A protein surface that mixes exposed hydrocarbon with carboxylates poses a double problem: a binder must cover the nonpolar side chains without leaving the neighbouring charges stripped of water and unpaired. The site studied here, on 5-amino-6-(D-ribitylamino)uracil--L-tyrosine 4-hydroxyphenyl transferase from the Asgard group, was such a surface, largely helical, with leucines and isoleucines set among glutamates. All structures and binding effects described here were computed, and none was measured.

The target had the sequence: MLGKRGKELWIQTSLADELRAQQVGDYVSFVINQNINFTQYCIGSCRFCTFRADHDTSKEKSSRMSLDDIAIDVEKAIARGCTEICIQGGLDSDLTFDYYLDMLKTIKGKSQQLHIHGFSPAEIAYMSQISDETVEDVLKELINYGLGTLPGTAAEILVDEVRRIICPEKISTKQWVNIILTAHQLGLKTSSTMMYGHVESLEDEAEHLVLLKHIQEISQGFTEFVPLPFIHSNTVLYRFLGARPSSTGMHDLALYSTARLYLGEIIPNIQTSWVKLGPKFAQVTLNSGVNDLGGTLFSEQITKSAGGQYGEEKTVEEFLDMIRDANRIPAQRDTEYNLIKTFD

The starting design was a 90-residue minibinder: MINLLRAQKIMKIFSKENKKFIKEVLKKALEAESKEEVREKVRKFVRENIGKGLDSPEGALAIFVGYIIALDAHTSPETAEELLEYLENN

The two are predicted to dock like this:
Amino acid sequence: MLGKRGKELWIQTSLADELRAQQVGDYVSFVINQNINFTQYCIGSCRFCTFRADHDTSKEKSSRMSLDDIAIDVEKAIARGCTEICIQGGLDSDLTFDYYLDMLKTIKGKSQQLHIHGFSPAEIAYMSQISDETVEDVLKELINYGLGTLPGTAAEILVDEVRRIICPEKISTKQWVNIILTAHQLGLKTSSTMMYGHVESLEDEAEHLVLLKHIQEISQGFTEFVPLPFIHSNTVLYRFLGARPSSTGMHDLALYSTARLYLGEIIPNIQTSWVKLGPKFAQVTLNSGVNDLGGTLFSEQITKSAGGQYGEEKTVEEFLDMIRDANRIPAQRDTEYNLIKTFD
Amino acid sequence: MINLLRAQKIMKIFSKENKKFIKEVLKKALEAESKEEVREKVRKFVRENIGKGLDSPEGALAIFVGYIIALDAHTSPETAEELLEYLENN
Repeated sequence: MLGKRGKELWIQTSLADELRAQQVGDYVSFVINQNINFTQYCIGSCRFCTFRADHDTSKEKSSRMSLDDIAIDVEKAIARGCTEICIQGGLDSDLTFDYYLDMLKTIKGKSQQLHIHGFSPAEIAYMSQISDETVEDVLKELINYGLGTLPGTAAEILVDEVRRIICPEKISTKQWVNIILTAHQLGLKTSSTMMYGHVESLEDEAEHLVLLKHIQEISQGFTEFVPLPFIHSNTVLYRFLGARPSSTGMHDLALYSTARLYLGEIIPNIQTSWVKLGPKFAQVTLNSGVNDLGGTLFSEQITKSAGGQYGEEKTVEEFLDMIRDANRIPAQRDTEYNLIKTFD
Repeated sequence: MINLLRAQKIMKIFSKENKKFIKEVLKKALEAESKEEVREKVRKFVRENIGKGLDSPEGALAIFVGYIIALDAHTSPETAEELLEYLENN
């Protein structure tokens, strides 16, 4: 008994690794993408957000991108060999629904081949509110203008008691699920996510995973599951509301291995958040049920808060080195998890 | 529903004490008439037993896995109506 502490977890990670090999093989995928965070202005007051700009105190246009700014960033993405643009922003009260449509048109005008992965369920709900259109009609228009998939963000954790603490003004669990199911019904695939290591319990995490499985059984629209460890240092939630200082490594491994064992049959892609965990620990998670490293491009706001310098060429080389050293095969994927190229 | 053979393989990971905990969680899920009752009964059981070996890393893993299995077993088969009912009560 003594000296066996943690043994069950290591056995579970080994089982998850075996199951991963059976379900998705030895490839570790990544996408070559660029993030665009088009506005920092947000009417919400989520207690884990560090990028929000107050509307009353932030009047500089540098906090909101023009369509010309977006066009420039898209040109950079094309030059870097990106296959995906990932777009998300704050709930900006100065934006109209036409701005979102014009953004999509601008991106597609630069390249018909770029996949647009965009707009969280919170942003979709906001567009519905400001346009006085249904969620379904908003999504149909976005698809018509070239939206390809949605990020399954704005979930945080899908337990309303916890959501009332961390993001009281954000859409409810019911609203999130309805938007996701509507997107899937319209043929939009989405990611799925959970933010953890804050005020939640393991029971809350379990409820989230079960809900994701139930949604996937109905609609089969989730492309992957992405655990997102809480980034705590500058948040209201950590500084004033008693949140934990992120997850521990053992918590991370328990979650990845459990997600593989529970979700892997119906959500076979499990992504590690290397930008939040760091490259060394992300590499360790590859043996705990993970088969995807996410995007090569780091959000400029997130990268700056993490203290790293960031280049897309180094990021790809870092992925290749990490994956090969783990005795796995690097593969470039598209947004929908089709393998484009292997790096045997 | 989690595959029975996979569930059995997972159960082999745990100590006798942790297997007993998971079995008790499953019993409470089977007795419950709703997802809300599963949640209430299981969270109460965890609170009452946290200082009895469930505060270790292995105990934490047993709580996590056990509760997932209990929730999944109670709600099988999954339907849109069951999902909406769950959401209306949470």

In the starting model, binder helix 4 laid Phe64, Tyr67, Ile68 and Leu71 along the target's Leu202 to Val210 stretch, while helices 1 and 3 supplied salt bridges. In each round a script made swaps in the parent, the best design so far.

Round 1 combined I13G, N18Q and R39K, which on this prediction would make binding much weaker. The binder's loop residue Ile13 had rested against target Glu8, Ile11, Gln12 and Leu15, its Asn18 had hydrogen-bonded to Glu8, and its Arg39 had paired with Glu161 and Glu207. Glycine removed a packing side chain, but the variant could not be placed reliably and no single swap could be blamed.

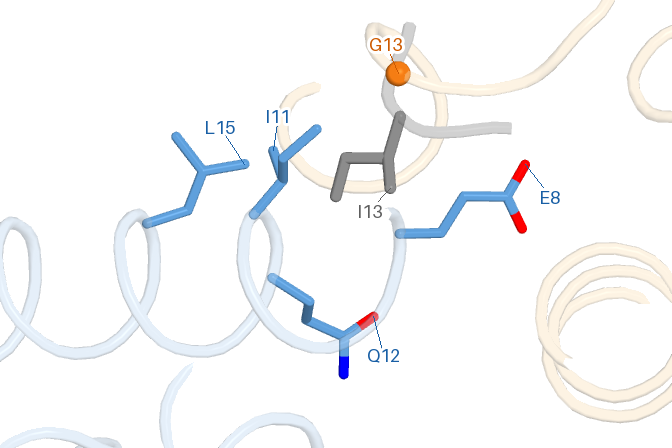
I13G is laid onto the parent's pose, with the old side chain gray, the new residue orange, and target Glu8, Ile11, Gln12 and Leu15 blue. Dashes in these pictures mark polar contacts in a single prediction; the text counts only contacts that most of the models share.

In round 2, Q8M, I10L and I13S were predicted to be strongly detrimental. In binder helix 1, Gln8 had no lasting partner, whereas Ile10 touched target Leu261. Altered branching there and a small polar serine at position 13 may have loosened the packing, although no dependable complex emerged to show it.

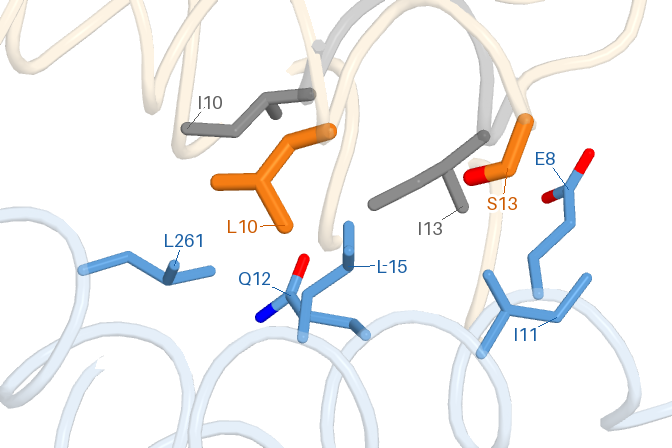
I13S and I10L are overlaid on the parent's pose near target Ile11, Gln12, Leu15 and Leu261.

The calculation placed round 3, with E58Q, E78S and Y86R, below the parent. Of these binder residues only Glu58, in helix 4, had engaged the target, at Glu8. Removing one of two adjacent negative charges might have seemed helpful, so that contact did not explain the loss, and the new pose was uncertain.

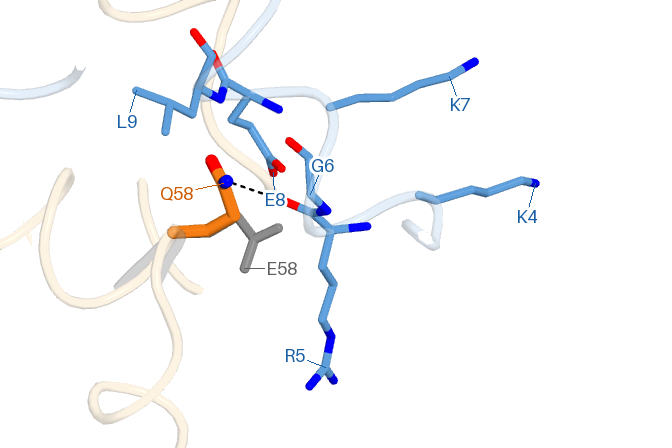
E58Q is shown beside the target segment from Lys4 to Leu9.

Under F45Y, N49E and A60I in round 4, predicted affinity fell steeply. The binder's Phe45 and Asn49, in helix 3, lacked steady contacts, and Ala60 in helix 4 only grazed target Leu202. A β-branched isoleucine may have fitted poorly there, or the other swaps may have disturbed the binder itself; no trustworthy pose settled the matter.

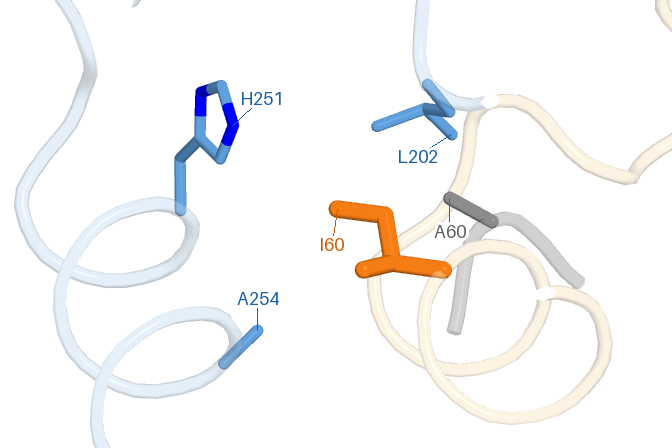
A60I is shown with target Leu202, His251 and Ala254.

Round 5 brought L61F, E78D and L83I, which as modelled would weaken binding greatly. Leu61 of binder helix 4 had leaned on target Gln12, while the other two positions made no regular contact. An aromatic ring was possibly too bulky at position 61, though the variant's placement was unresolved.

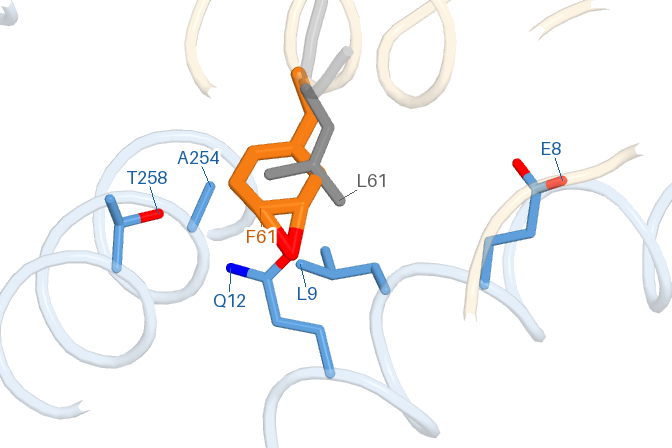
L61F appears among target Glu8, Leu9, Gln12, Ala254 and Thr258.

Applied in round 6, M1V, F14Y and L87F were predicted to be very harmful to binding. The binder's Met1 had merely brushed target Lys213 and Glu217, its Phe14 had skimmed Glu8, and its Leu87 had no stable partner. Such marginal contacts did not account for the loss of a well-defined complex.

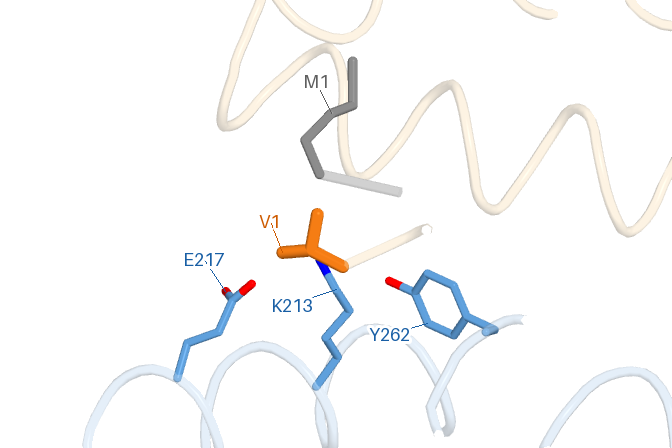
M1V is superimposed on the parent's pose beside target Lys213, Glu217 and Tyr262.

Round 7, with R39T, L71Y and E78G, was computed to lie far below the parent. Binder Arg39 and Leu71 had converged on target Glu207, the first forming a salt bridge and the second also covering Val210. Threonine could not supply that charge, and tyrosine may have crowded the patch, but no reliable pose was available to check this.

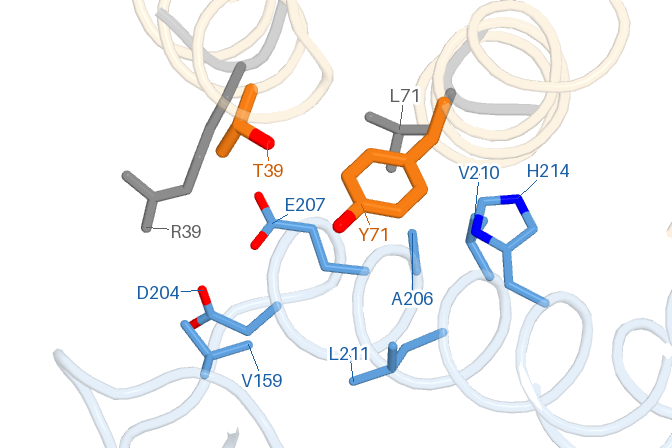
L71Y and R39T are laid onto the parent's pose near target Asp204, Glu207, Val210 and His214.

With I13L, Y67F and D72P in round 8, modelled affinity dropped sharply and the binder found no definite position. In helix 4, its Tyr67 had hydrogen-bonded to target Glu207, and its Asp72 had linked target Lys213 and Tyr262. Both polar groups were lost, proline probably strained the helix, and leucine changed the shape of the loop's packing residue.

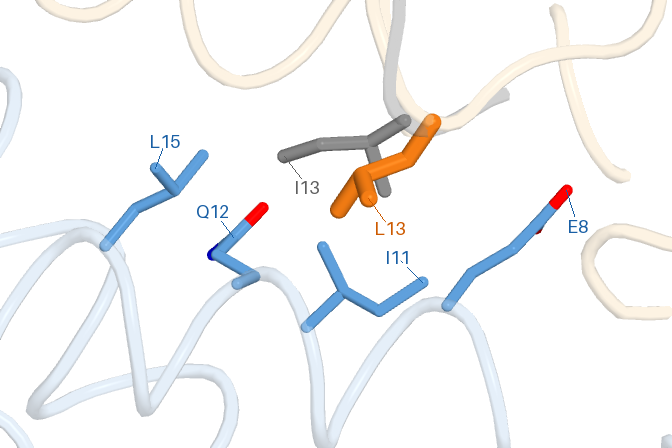
I13L is overlaid on the parent's pose with target Glu8, Ile11, Gln12 and Leu15.

Round 9 introduced R6A, K9G and E78D, which by prediction would leave binding far weaker. From binder helix 1, Arg6 had reached target Leu19 and Glu265, and Lys9 had lain against target Leu15. Long basic side chains offer hydrocarbon as well as charge, and losing both plausibly contributed to the poorly defined complex.

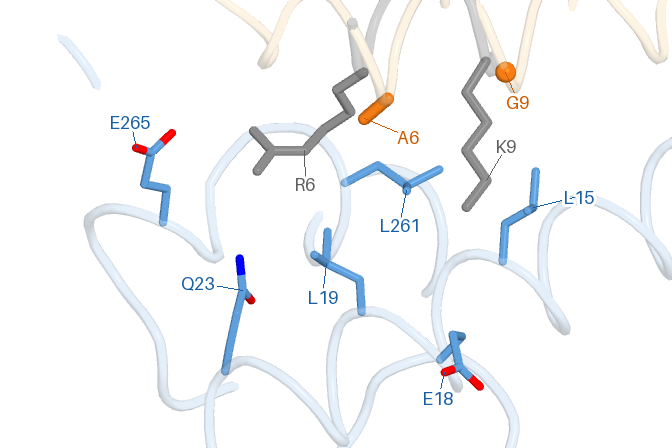
R6A and K9G are shown with target Leu15, Leu19, Leu261 and Glu265.

In round 10, I13G, R39K and E78K were predicted to be severely detrimental, again without a credible pose. As in round 1, the binder lost the loop side chain that covered target Ile11 and Leu15, and exchanged the arginine facing Glu207 for lysine. The starting design therefore remained the parent.

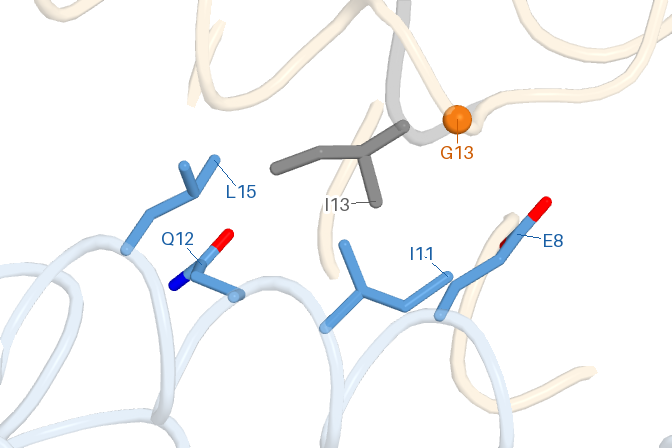
I13G is set onto the parent's pose against target Glu8, Ile11, Gln12 and Leu15.

The calculation put round 11, with N18Q, R39K and A80P, above the parent, and all three swaps were kept. The binder's Gln18, in helix 2, gave up the hydrogen bond to target Glu8. Its Lys39 paired with Glu203 and Glu207 rather than Glu161 and Glu207, and nearby binder Lys35 also gained a salt bridge to Glu207. Pro80 met target Ile218, giving the previously unengaged helix 5 a nonpolar foothold. Because N18Q and R39K had also featured in round 1, the contrast suggested that Gly13 hurt, that Pro80 helped, or both.

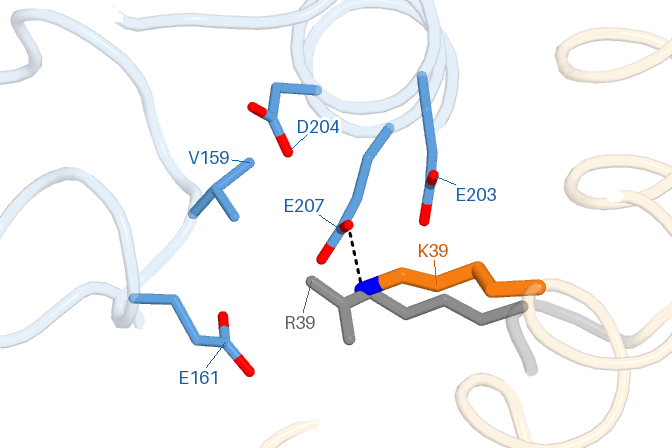
R39K is shown facing target Glu161, Glu203, Asp204 and Glu207.

Under I13D, K52Y and L84F in round 12, predicted affinity rose substantially, and this variant became the parent. In binder helix 5, Leu84 already touched target Lys174, Val177 and Asn178; the larger phenylalanine kept these and reached Leu181. Binder Tyr52 gave its loop a contact with target Lys4. Binder Ile13, by then touching only target Ile11, gave way to an aspartate against Leu19, so this position did not strictly require a hydrophobe. The binder's Ile10 and Phe14 also settled on target Tyr262 and Leu261, respectively. Broader nonpolar burial was a plausible cause, though no swap was isolated.

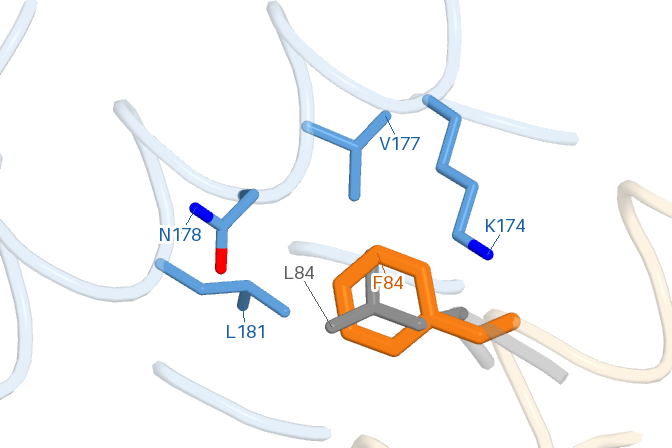
L84F is shown with target Lys174, Val177, Asn178 and Leu181.

Round 13 tried I10K, K12F and P57F, which on this prediction would make binding much weaker. In binder helix 1, Ile10 had covered target Tyr262 and Lys12 had paired with target Glu265, while Pro57 in helix 4 had no persistent contact. Offering a charge to the ring and a ring to the carboxylate probably spoiled both matches, although the resulting pose was unreliable.

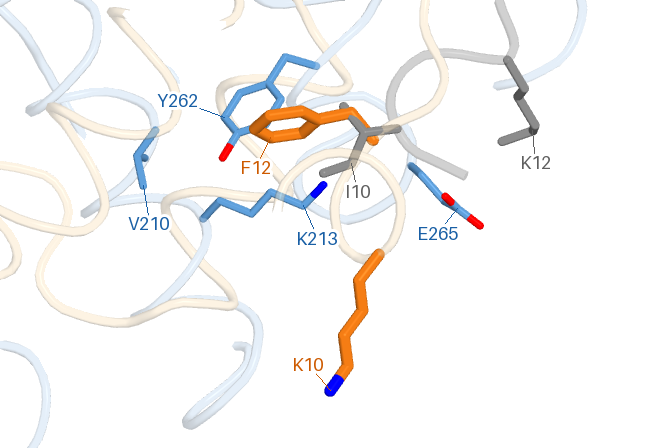
I10K and K12F are laid onto the parent's pose near target Val210, Lys213, Tyr262 and Glu265.

In round 14, E58Q, L61I and T79S were predicted to be highly detrimental, and the parent was retained. Binder Glu58 had by now formed hydrogen bonds to the backbone of target Arg5 and Gly6. The binder's Leu61 lay against Glu8 and Leu9, and its Thr79 scarcely reached Ile218. A neutral amide accepts hydrogen bonds less strongly than a carboxylate, and isoleucine suits helices less well than leucine; either might explain why no secure pose appeared.

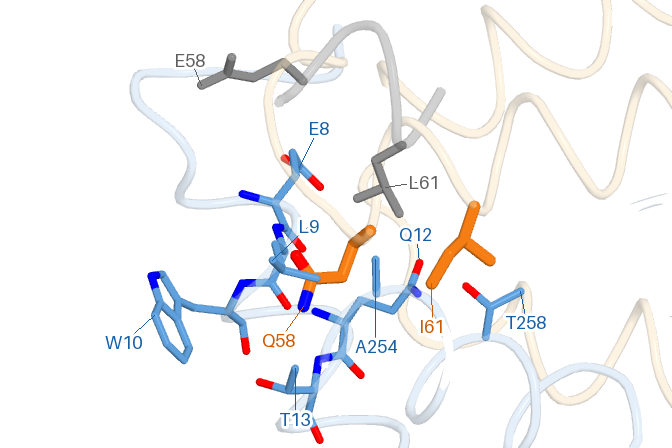
L61I and E58Q are overlaid on the parent's pose beside target Glu8, Leu9, Gln12 and Thr258.

Round 15, with K39R, A60Q and E88D, was computed to stand above the parent and was adopted. Binder Lys39 had retained only packing against target Glu203, and the restored arginine added a salt bridge to it. Binder Gln60 rested on target Leu202, which alanine had hardly reached; its flexible chain may have fitted more easily than the isoleucine of round 4. Binder Asp88 preserved the glutamate's salt bridge to target Lys174, which the binder's Leu87 now touched as well. The gain belonged to the three swaps jointly.

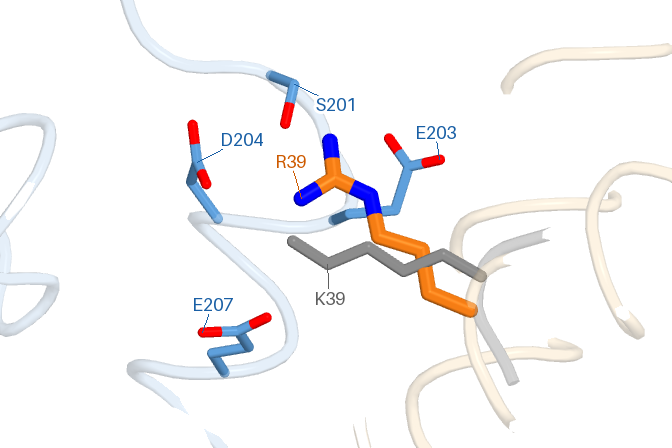
K39R is shown with target Ser201, Glu203, Asp204 and Glu207.

This design was the best overall and was predicted to bind far better than the start. It carried I13D, N18Q, K52Y, A60Q, A80P, L84F and E88D, with position 39 returned to arginine.

Its sequence was: MINLLRAQKIMKDFSKEQKKFIKEVLKKALEAESKEEVREKVRKFVRENIGYGLDSPEGQLAIFVGYIIALDAHTSPETPEELFEYLDNN

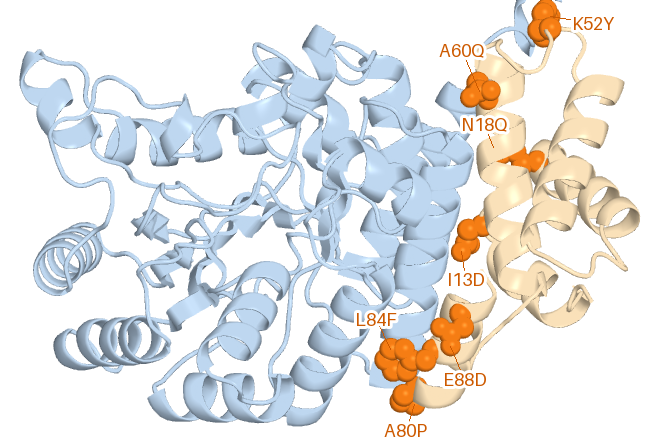
The final complex is shown with the target pale blue, the binder pale orange, and side chains that differ from the start as orange spheres.

Taken together, the predictions favored a nonpolar face on binder helix 4, with Phe64, Tyr67, Ile68 and Leu71 covering the target around Ala206, Leu209 and Val210. They also favored a second patch on helix 5, where Pro80, Leu83, Phe84 and Leu87 spanned target Val177, Leu181, Leu211 and Ile218. Around these patches, the preferred binder offered complementary charges: basic residues at 35, 39 and 43 for target Glu203 and Glu207, others at 6 and 12 for Glu217 and Glu265, and an acid at 88 for Lys174. Its Glu58, Tyr67 and Asp72 supplied hydrogen bonds.

Since swaps always came in groups, the cautions were tentative. The predictions disfavored designs that shortened the binder's basic side chains at 6 and 9, removed the charge at 12, 39 or 58, put a charge at 10, reshaped Leu61 or Leu71, or placed proline at 72. At position 13, glycine, serine and leucine appeared only in losing variants while aspartate was accommodated, so the choice there seemed to depend on the surrounding interface more than on hydrophobicity alone.